The target is the bacterial addiction module toxin RelE, the toxin component of a toxin-antitoxin pair. The site lies mainly on its strands and neighboring loops, and the binder is a helical minibinder of 94 residues.

Target sequence: MRIISKKILRDFWGLHSGCEQALKSWYLETSQANWKNFNELKIEYPNASILKDNRVVFNIKGNSYRLIVKINFDFQMVWVRFIGTHSEYDKIDATKI

Starting binder sequence: SERRIQRKRDKLDRKMEEYLASGGDQGVLEQVQDSLEKVLEAFPPDADLEEIKREGRAMMERAFRDLDAKGLDAEDREDMFDGMWEEFKKQRAQ

Co-folded model of the target and the binder:
């Protein structure tokens, strides 16, 4: 799938070296994936939270970081909406960001 | 051919990343994607692909104009449409 934008992720792991390897692994795995629906995504990421409006919350490096994306399966696009620490995530609305 | 399809996909990726790197709004690209999807989903599965493509192209051009996507010229917009169209066709065939 196409991930937009890698720059947001790269800037974040540049400031948070503790998530760099986990976030890079997620990026590589998702870039190579061809998920047709959320059921296929959940096979590879069982702990991902599926939200309304095609939003997904991934846990990065256990519970330390949250990644929110919006997915379009018809165009195989993954739109990065948020990457942050657990505490930063608690301050936002995952359904609106 | 598979090679030509891959070049259209690579062009789409490059044009989107260049737009964003120049200060472009990701929300514009997402709204164009959503507008295109709505038009393409309105057709039945056995509809004429050339009609679907023509209506999809027209909608995407309208969306770019309405959102005033100043960082994208006509060639950029056509390259983005071509890449998205190839992906739509692939996913529809599955």
């Amino acid at each position: 799938m196409r991930i937009i934008s890698k720059k947001i992720l790269r800037d974040f792991w540049g400031l948070h070296s503790g998530c760099e390897q986990a976030l890079k692994s997620w990026y590589l795995e998702t870039s190579q994936a061809n998920w047709k629906n959320f059921n296929e995504l959940k096979i590879e990421y069982p702990n991902a939270s599926i939200l309304k409006d095609n939003r997904v919350v991934f846990n990065i490096k256990g519970n330390s970081y949250r990644l929110i994306v919006k997915i379009n399966f018809d165009f195989q696009m993954v739109w990065v909406r948020f990457i942050g620490t657990h505490s930063e995530y608690d301050k936002i609305d995952a359904t609106k960001i | 051919s598979e090679r030509r399809i891959q070049r259209k996909r690579d062009k789409l990726d490059r044009k989107m990343e260049e737009y964003l790197a120049s200060g472009g709004d990701q929300g514009v690209l997402e709204q164009v994607q959503d507008s295109l999807e709505k038009v393409l989903e309105a057709f039945p599965p056995d509809a004429d692909l050339e009609e679907i493509k023509r209506e999809g192209r027209a909608m995407m051009e309208r969306a770019f104009r309405d959102l005033d996507a100043k960082g994208l010229d006509a060639e950029d917009r056509e390259d983005m449409f071509d890449g998205m169209w190839e992906e739509f066709k692939k996913q529809r065939a599955q």

On the target, I4, F75, M77 and W79 offer nonpolar surface, while R2, K70, N72, D74 and R81 supply charged and polar groups. All structures and binding outcomes here are computed predictions, not assay results. Each mutant is compared with the parent sequence, meaning the best design up to that point.

Mutant 1 carries L29F, at a leucine in the binder's second helix that rests against target W79. Predicted binding deteriorates sharply versus the parent sequence. The mutant cannot be placed on the target with confidence, so its contacts are unknown. A rigid phenyl ring may not fit the space that leucine fills.

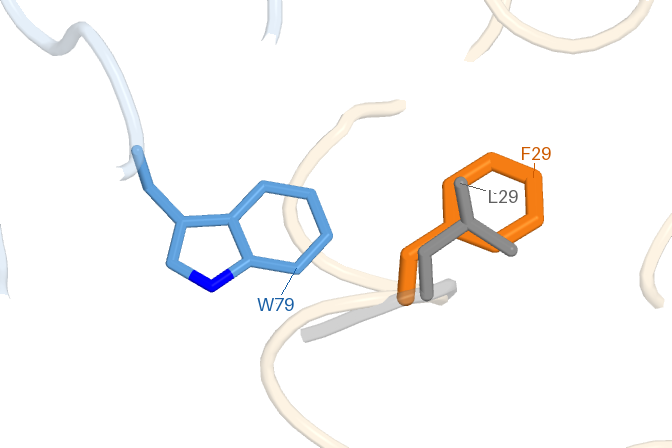
L29F beside target W79, with the old side chain in gray, the new one in orange and the target residue in blue. In every panel, a dashed line is a polar contact in that particular model; only those that persist from model to model count as bonds in the text.

Mutant 2 carries E41R, at a second-helix glutamate close to the like charge of target D74. Once E41R is introduced, the modelled interaction strengthens greatly, and the edit is carried forward. The arginine forms a salt bridge with D74, and binder M16 gains contact with target W79. The likely benefit is that a repulsion between acids gives way to a compatible pairing.

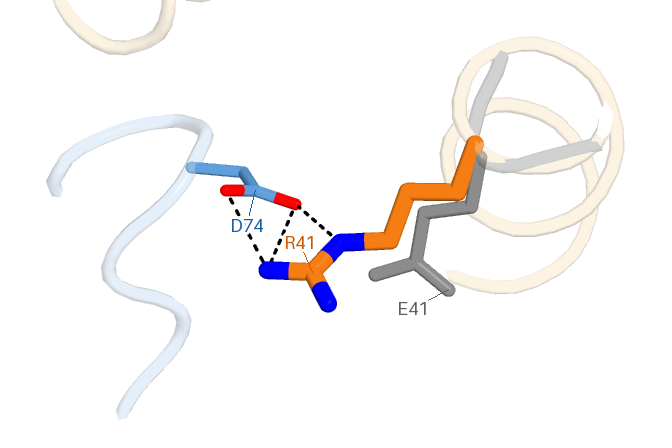
E41R with target D74.

Mutant 3 carries Q91R in the fourth helix, where the glutamine hydrogen-bonds to target N34 and lies against D74 and Q76. The bottom line is much poorer predicted binding. The arginine makes a salt bridge with target D74 and a hydrogen bond to the K36 backbone, but leaves N34 and Q76. Binder L12, E87 and F88 also lose their packing against target M77, Q76 and F75, respectively. The added salt bridge apparently cannot repay those losses.

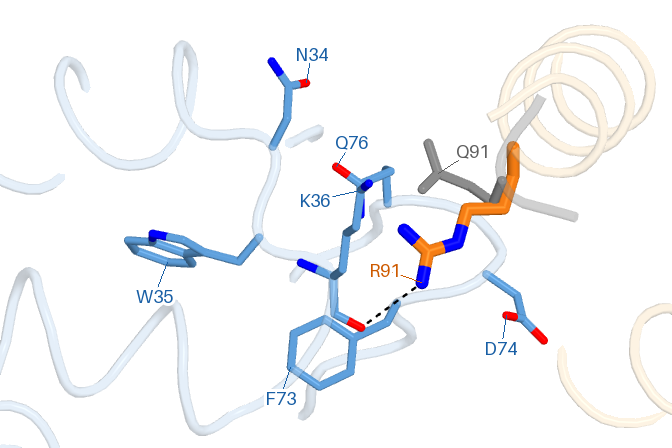
Q91R among target N34, K36, D74 and Q76.

Mutant 4 carries Q26W, at a second-helix glutamine that touches target W79 and hydrogen-bonds to the backbone of V80. Computed binding falls far below that of the parent sequence. The tryptophan spreads over target I4, S5, I8 and W79, but the backbone bond is gone and binder E30 comes off W79. This suggests that a well-placed polar bond to the strand is worth more here than extra nonpolar surface.

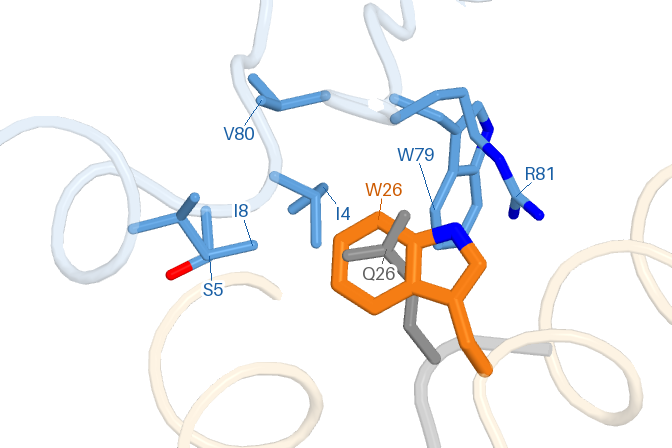
Q26W with target I4, S5, I8, W79 and V80.

Mutant 5 carries E30Y, at a second-helix glutamate that leans on target W79 and forms a salt bridge with R81. With tyrosine in place, the predicted interaction weakens greatly. The ring contacts target K70, W79 and R81, and binder Q26 gains a hydrogen bond to R81, but the salt bridge disappears. A neutral ring is probably a poor substitute for an acid beside these basic residues.

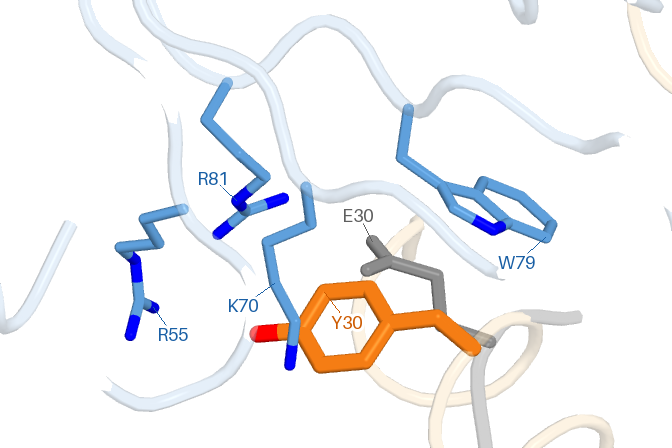
E30Y with target R55, K70, W79 and R81.

Mutant 6 carries E30T, replacing the same glutamate next to target W79 and R81. The result is far poorer predicted binding, and no reliable bound arrangement emerges. Threonine is short, uncharged and less suited to a helix, any of which could contribute.

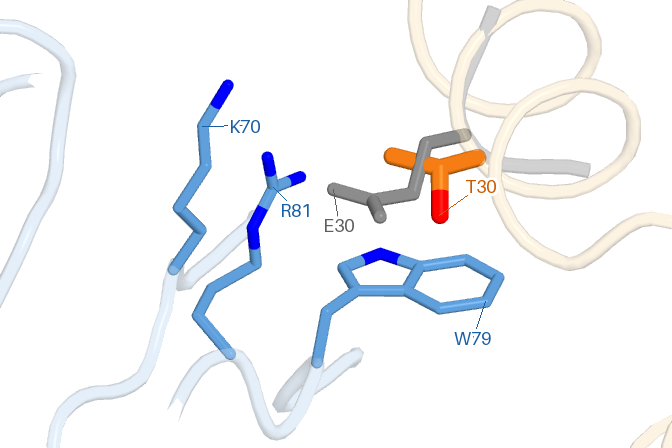
E30T laid onto the parent's pose, with target K70, W79 and R81.

Mutant 7 carries Q33R in the middle of the second helix, where the glutamine nestles among target N72, F75 and W79 and hydrogen-bonds to W79. Binding is predicted to deteriorate severely versus the parent sequence. The mutant's position on the target is uncertain. Arginine is plausibly too long, and its charge too costly to bury, in a spot that accommodates a neutral amide between aromatic rings.

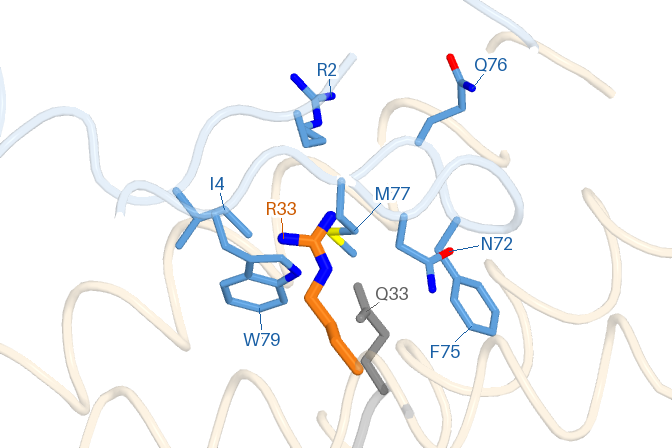
Q33R laid onto the parent's pose, near target N72, F75, M77 and W79.

Mutant 8 carries E37G, at a second-helix glutamate that hydrogen-bonds to target N72 and touches F75 and the similarly charged D74. Once E37G is introduced, the modelled interaction strengthens, and the edit joins E41R in the parent sequence. Glycine only grazes D74 and F75. Among other shifts, binder E30 gains a salt bridge with target K70 and binder E17 settles against target I4, while binder F88 draws away from F75. Removing an acid near D74 probably outweighs both the lost hydrogen bond and glycine's usual cost to a helix.

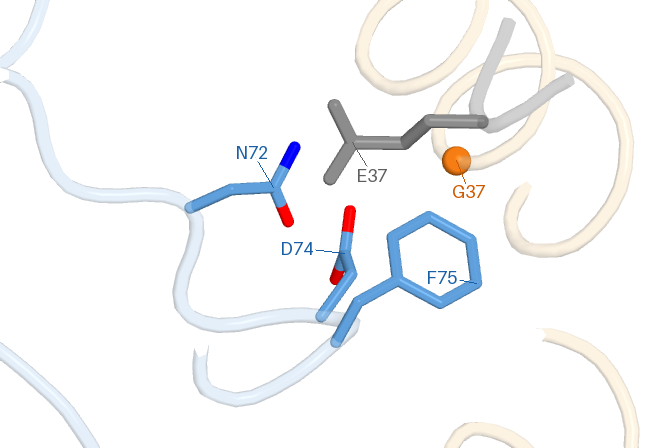
E37G with target N72, D74 and F75.

Mutant 9 carries D34P, at a second-helix aspartate that forms a salt bridge with target K70 and a hydrogen bond with N72. The upshot is much poorer predicted binding, with no trustworthy model of the complex. Proline lacks the backbone amide hydrogen that a helix needs, so it likely distorts the segment bearing much of the interface.

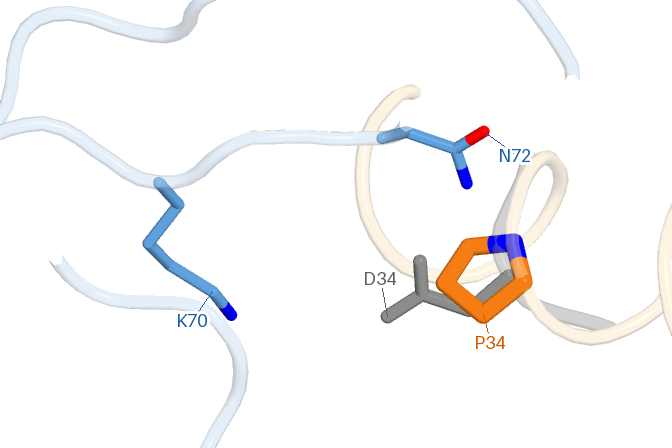
D34P with target K70 and N72.

Mutant 10 carries F43Y, at a binder loop residue with no lasting target contact. Predicted binding holds about steady versus the parent sequence, and the edit is not kept. Tyrosine also stays clear of the target, which probably explains the indifference, although binder R9 picks up a contact with target R2.

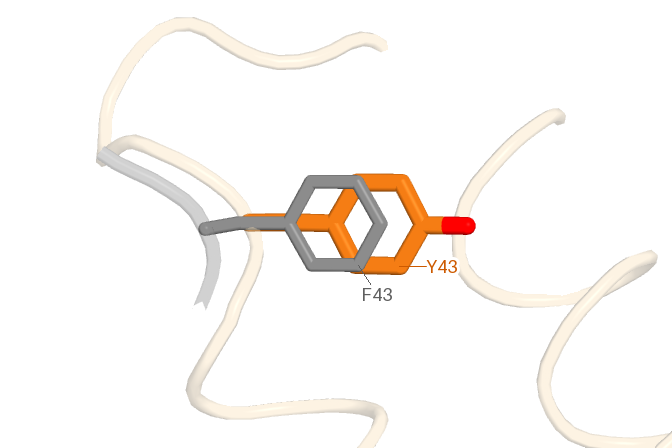
F43Y, with no target residue near enough to draw.

Mutant 11 carries E17H in the first helix, where the glutamate lies against target I4 and S5 and hydrogen-bonds to S5. With histidine there, the computed interaction weakens. The ring hardly reaches either residue. Binder Q33 also loses contact with target N72, and binder E87 loses its salt bridge with target R2. The longer, more flexible glutamate seems better able to span the gap.

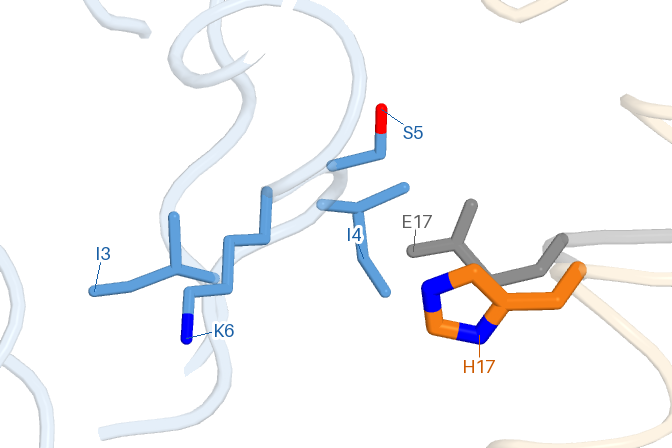
E17H with target I3, I4, S5 and K6.

Mutant 12 carries M84L, at a fourth-helix methionine resting on target F75. On balance, predicted binding is essentially unaffected, and methionine stays. Leucine still covers F75 and binder F88 joins it, while binder M16 and Q33 give up some packing. Either nonpolar side chain appears adequate against this ring.

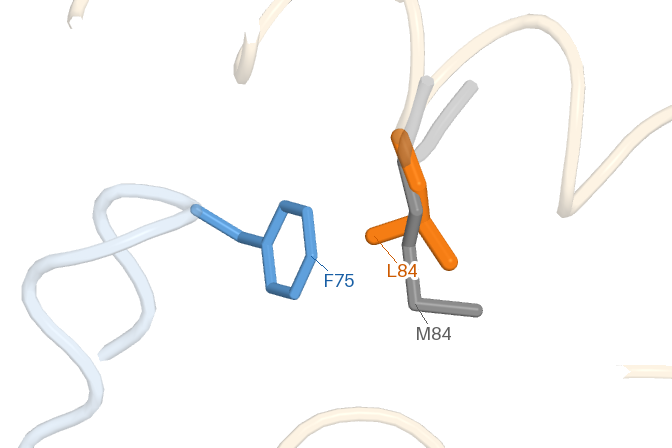
M84L with target F75.

Mutant 13 carries D34E, lengthening the acid that pairs with target K70 and N72. Modelled binding stays roughly level with the parent sequence, which keeps aspartate. The glutamate loses those bonds and sits near the like charge of target D53, so the contacts do not explain the tolerance. It does suggest that the proline at this position hurt mainly through the backbone.

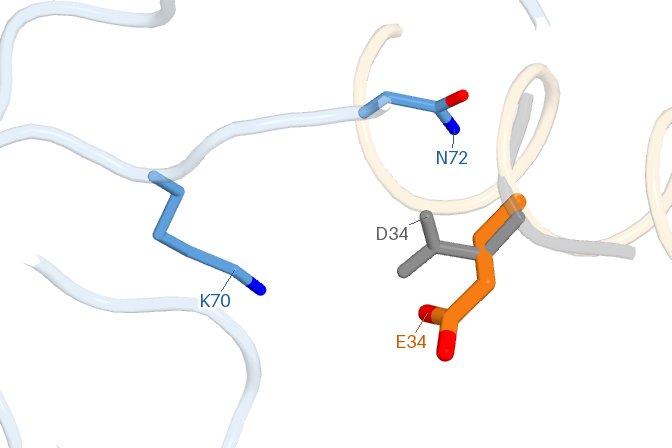
D34E with target K70 and N72.

Mutant 14 carries E30D, shortening a glutamate that now bridges target K70 and R81 while lying on W79. Once E30D is introduced, the predicted interaction weakens greatly. Aspartate keeps the K70 salt bridge but loses R81 and W79, and binder Q33 slips off target N72. Taken with the tyrosine and threonine mutants, this implies that the position needs both negative charge and glutamate's reach.

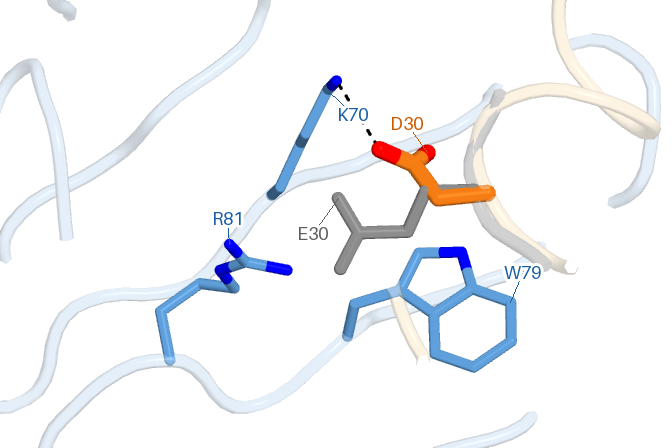
E30D with target K70, W79 and R81.

Mutant 15 carries G27D, at a glycine early in the second helix that only brushes target R81. The bottom line is improved predicted binding, and the edit is carried forward. The aspartate makes a salt bridge with R81, with no contact changes elsewhere. The gain likely comes from adding a complementary charge where no side chain has to be sacrificed.

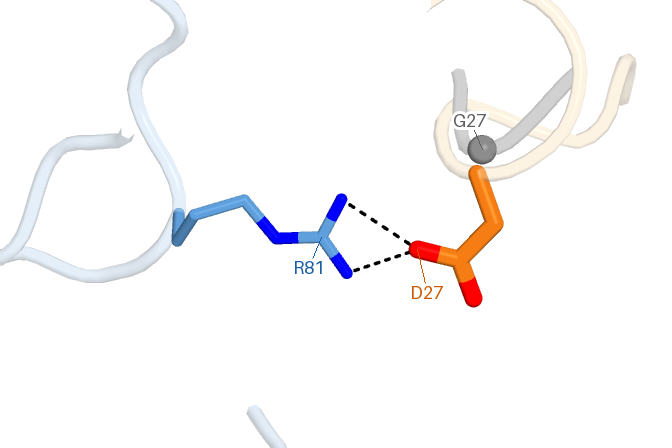
G27D with target R81.

Mutant 16 carries F88R, at a fourth-helix phenylalanine in marginal contact with target D74 and F75. Computed binding deteriorates versus the parent sequence. The arginine lies against F75, and binder E17 gains hydrogen bonds to target S5 and the K6 backbone, so the contacts offer no clear cause. Possibly the phenylalanine supports the binder's own nonpolar packing in a way that a charged residue cannot.

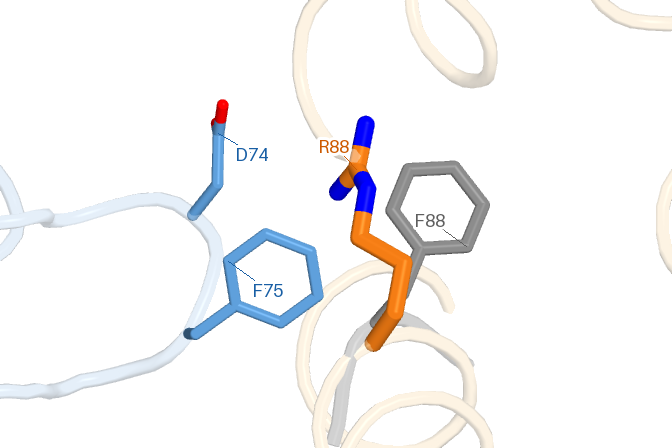
F88R with target D74 and F75.

Mutant 17 carries R41Q, at the arginine that touches target D74 and forms a salt bridge with it. With glutamine in place, the predicted interaction persists almost unaltered, and arginine is retained. Glutamine still touches D74 and hydrogen-bonds to it, while binder E17 gains a bond to the target's K6 backbone. The large effect of E41R may therefore owe more to removing the acid than to adding a positive charge.

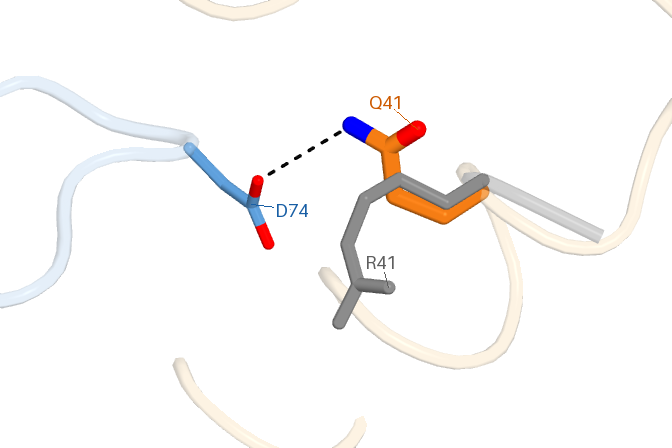
R41Q with target D74.

Mutant 18 carries D34E again, now in a parent sequence that includes G27D, with the original aspartate still bonded to target K70 and N72. The net result is little change in predicted binding, and the edit is not kept. Glutamate merely skims N72, and binder E17 gains a hydrogen bond to target S5. Once more, the side-chain bonds at binder position 34 look dispensable.

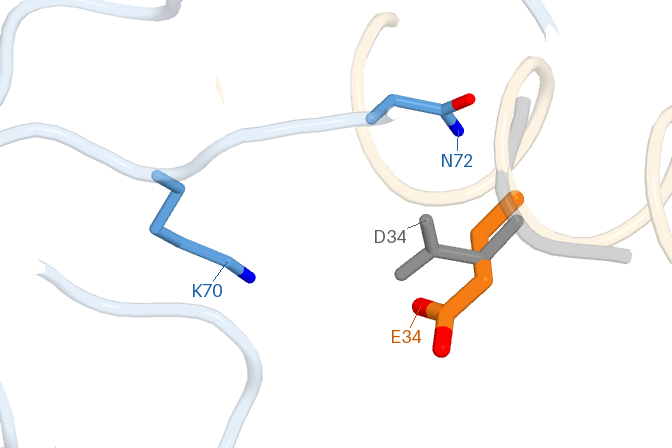
D34E alongside target K70 and N72.

The best design overall is G27D+E37G+E41R, which is predicted to bind far better than the starting design and has a confidently modelled interface.

Final binder sequence: SERRIQRKRDKLDRKMEEYLASGGDQDVLEQVQDSLGKVLRAFPPDADLEEIKREGRAMMERAFRDLDAKGLDAEDREDMFDGMWEEFKKQRAQ

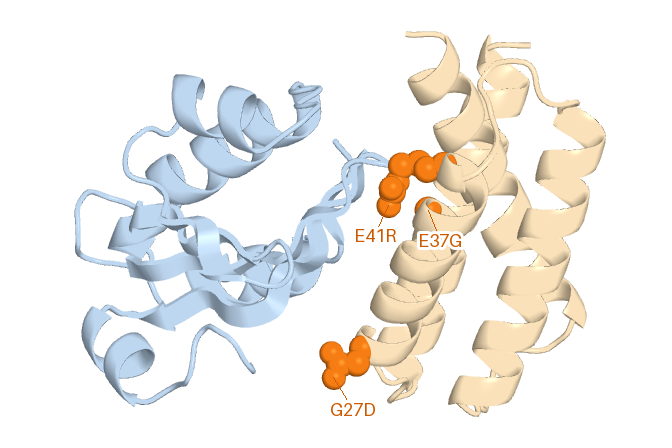
The whole final complex, with the target in pale blue, the binder in pale orange and the side chains that differ from the start as orange spheres.

The predictions favor a binder whose second helix fits closely around target W79 and F75. That means glutamine at binder position 26 to bond to the target's V80 backbone, leucine at 29 against W79, glutamine at 33 to hydrogen-bond to W79, and glutamate at 30 to reach target K70 and R81. On the flanking helices, they prefer glutamate to histidine at 17 and phenylalanine to arginine at 88, and accept methionine or leucine at 84. Binder D13 pairs with target R2, and binder M16, L36 and L40 add nonpolar contact, though no mutant tests these positions.

They also favor matching charge locally: an acid at binder position 27 beside target R81, but none at 37 or 41 beside target D74. Glycine serves at 37, and arginine or glutamine at 41. The changes they disfavor are bulkier residues at 26, 29 and 33, a shorter or neutral residue at 30, proline within the second helix, and arginine at 91, where a new salt bridge comes at the expense of existing contacts.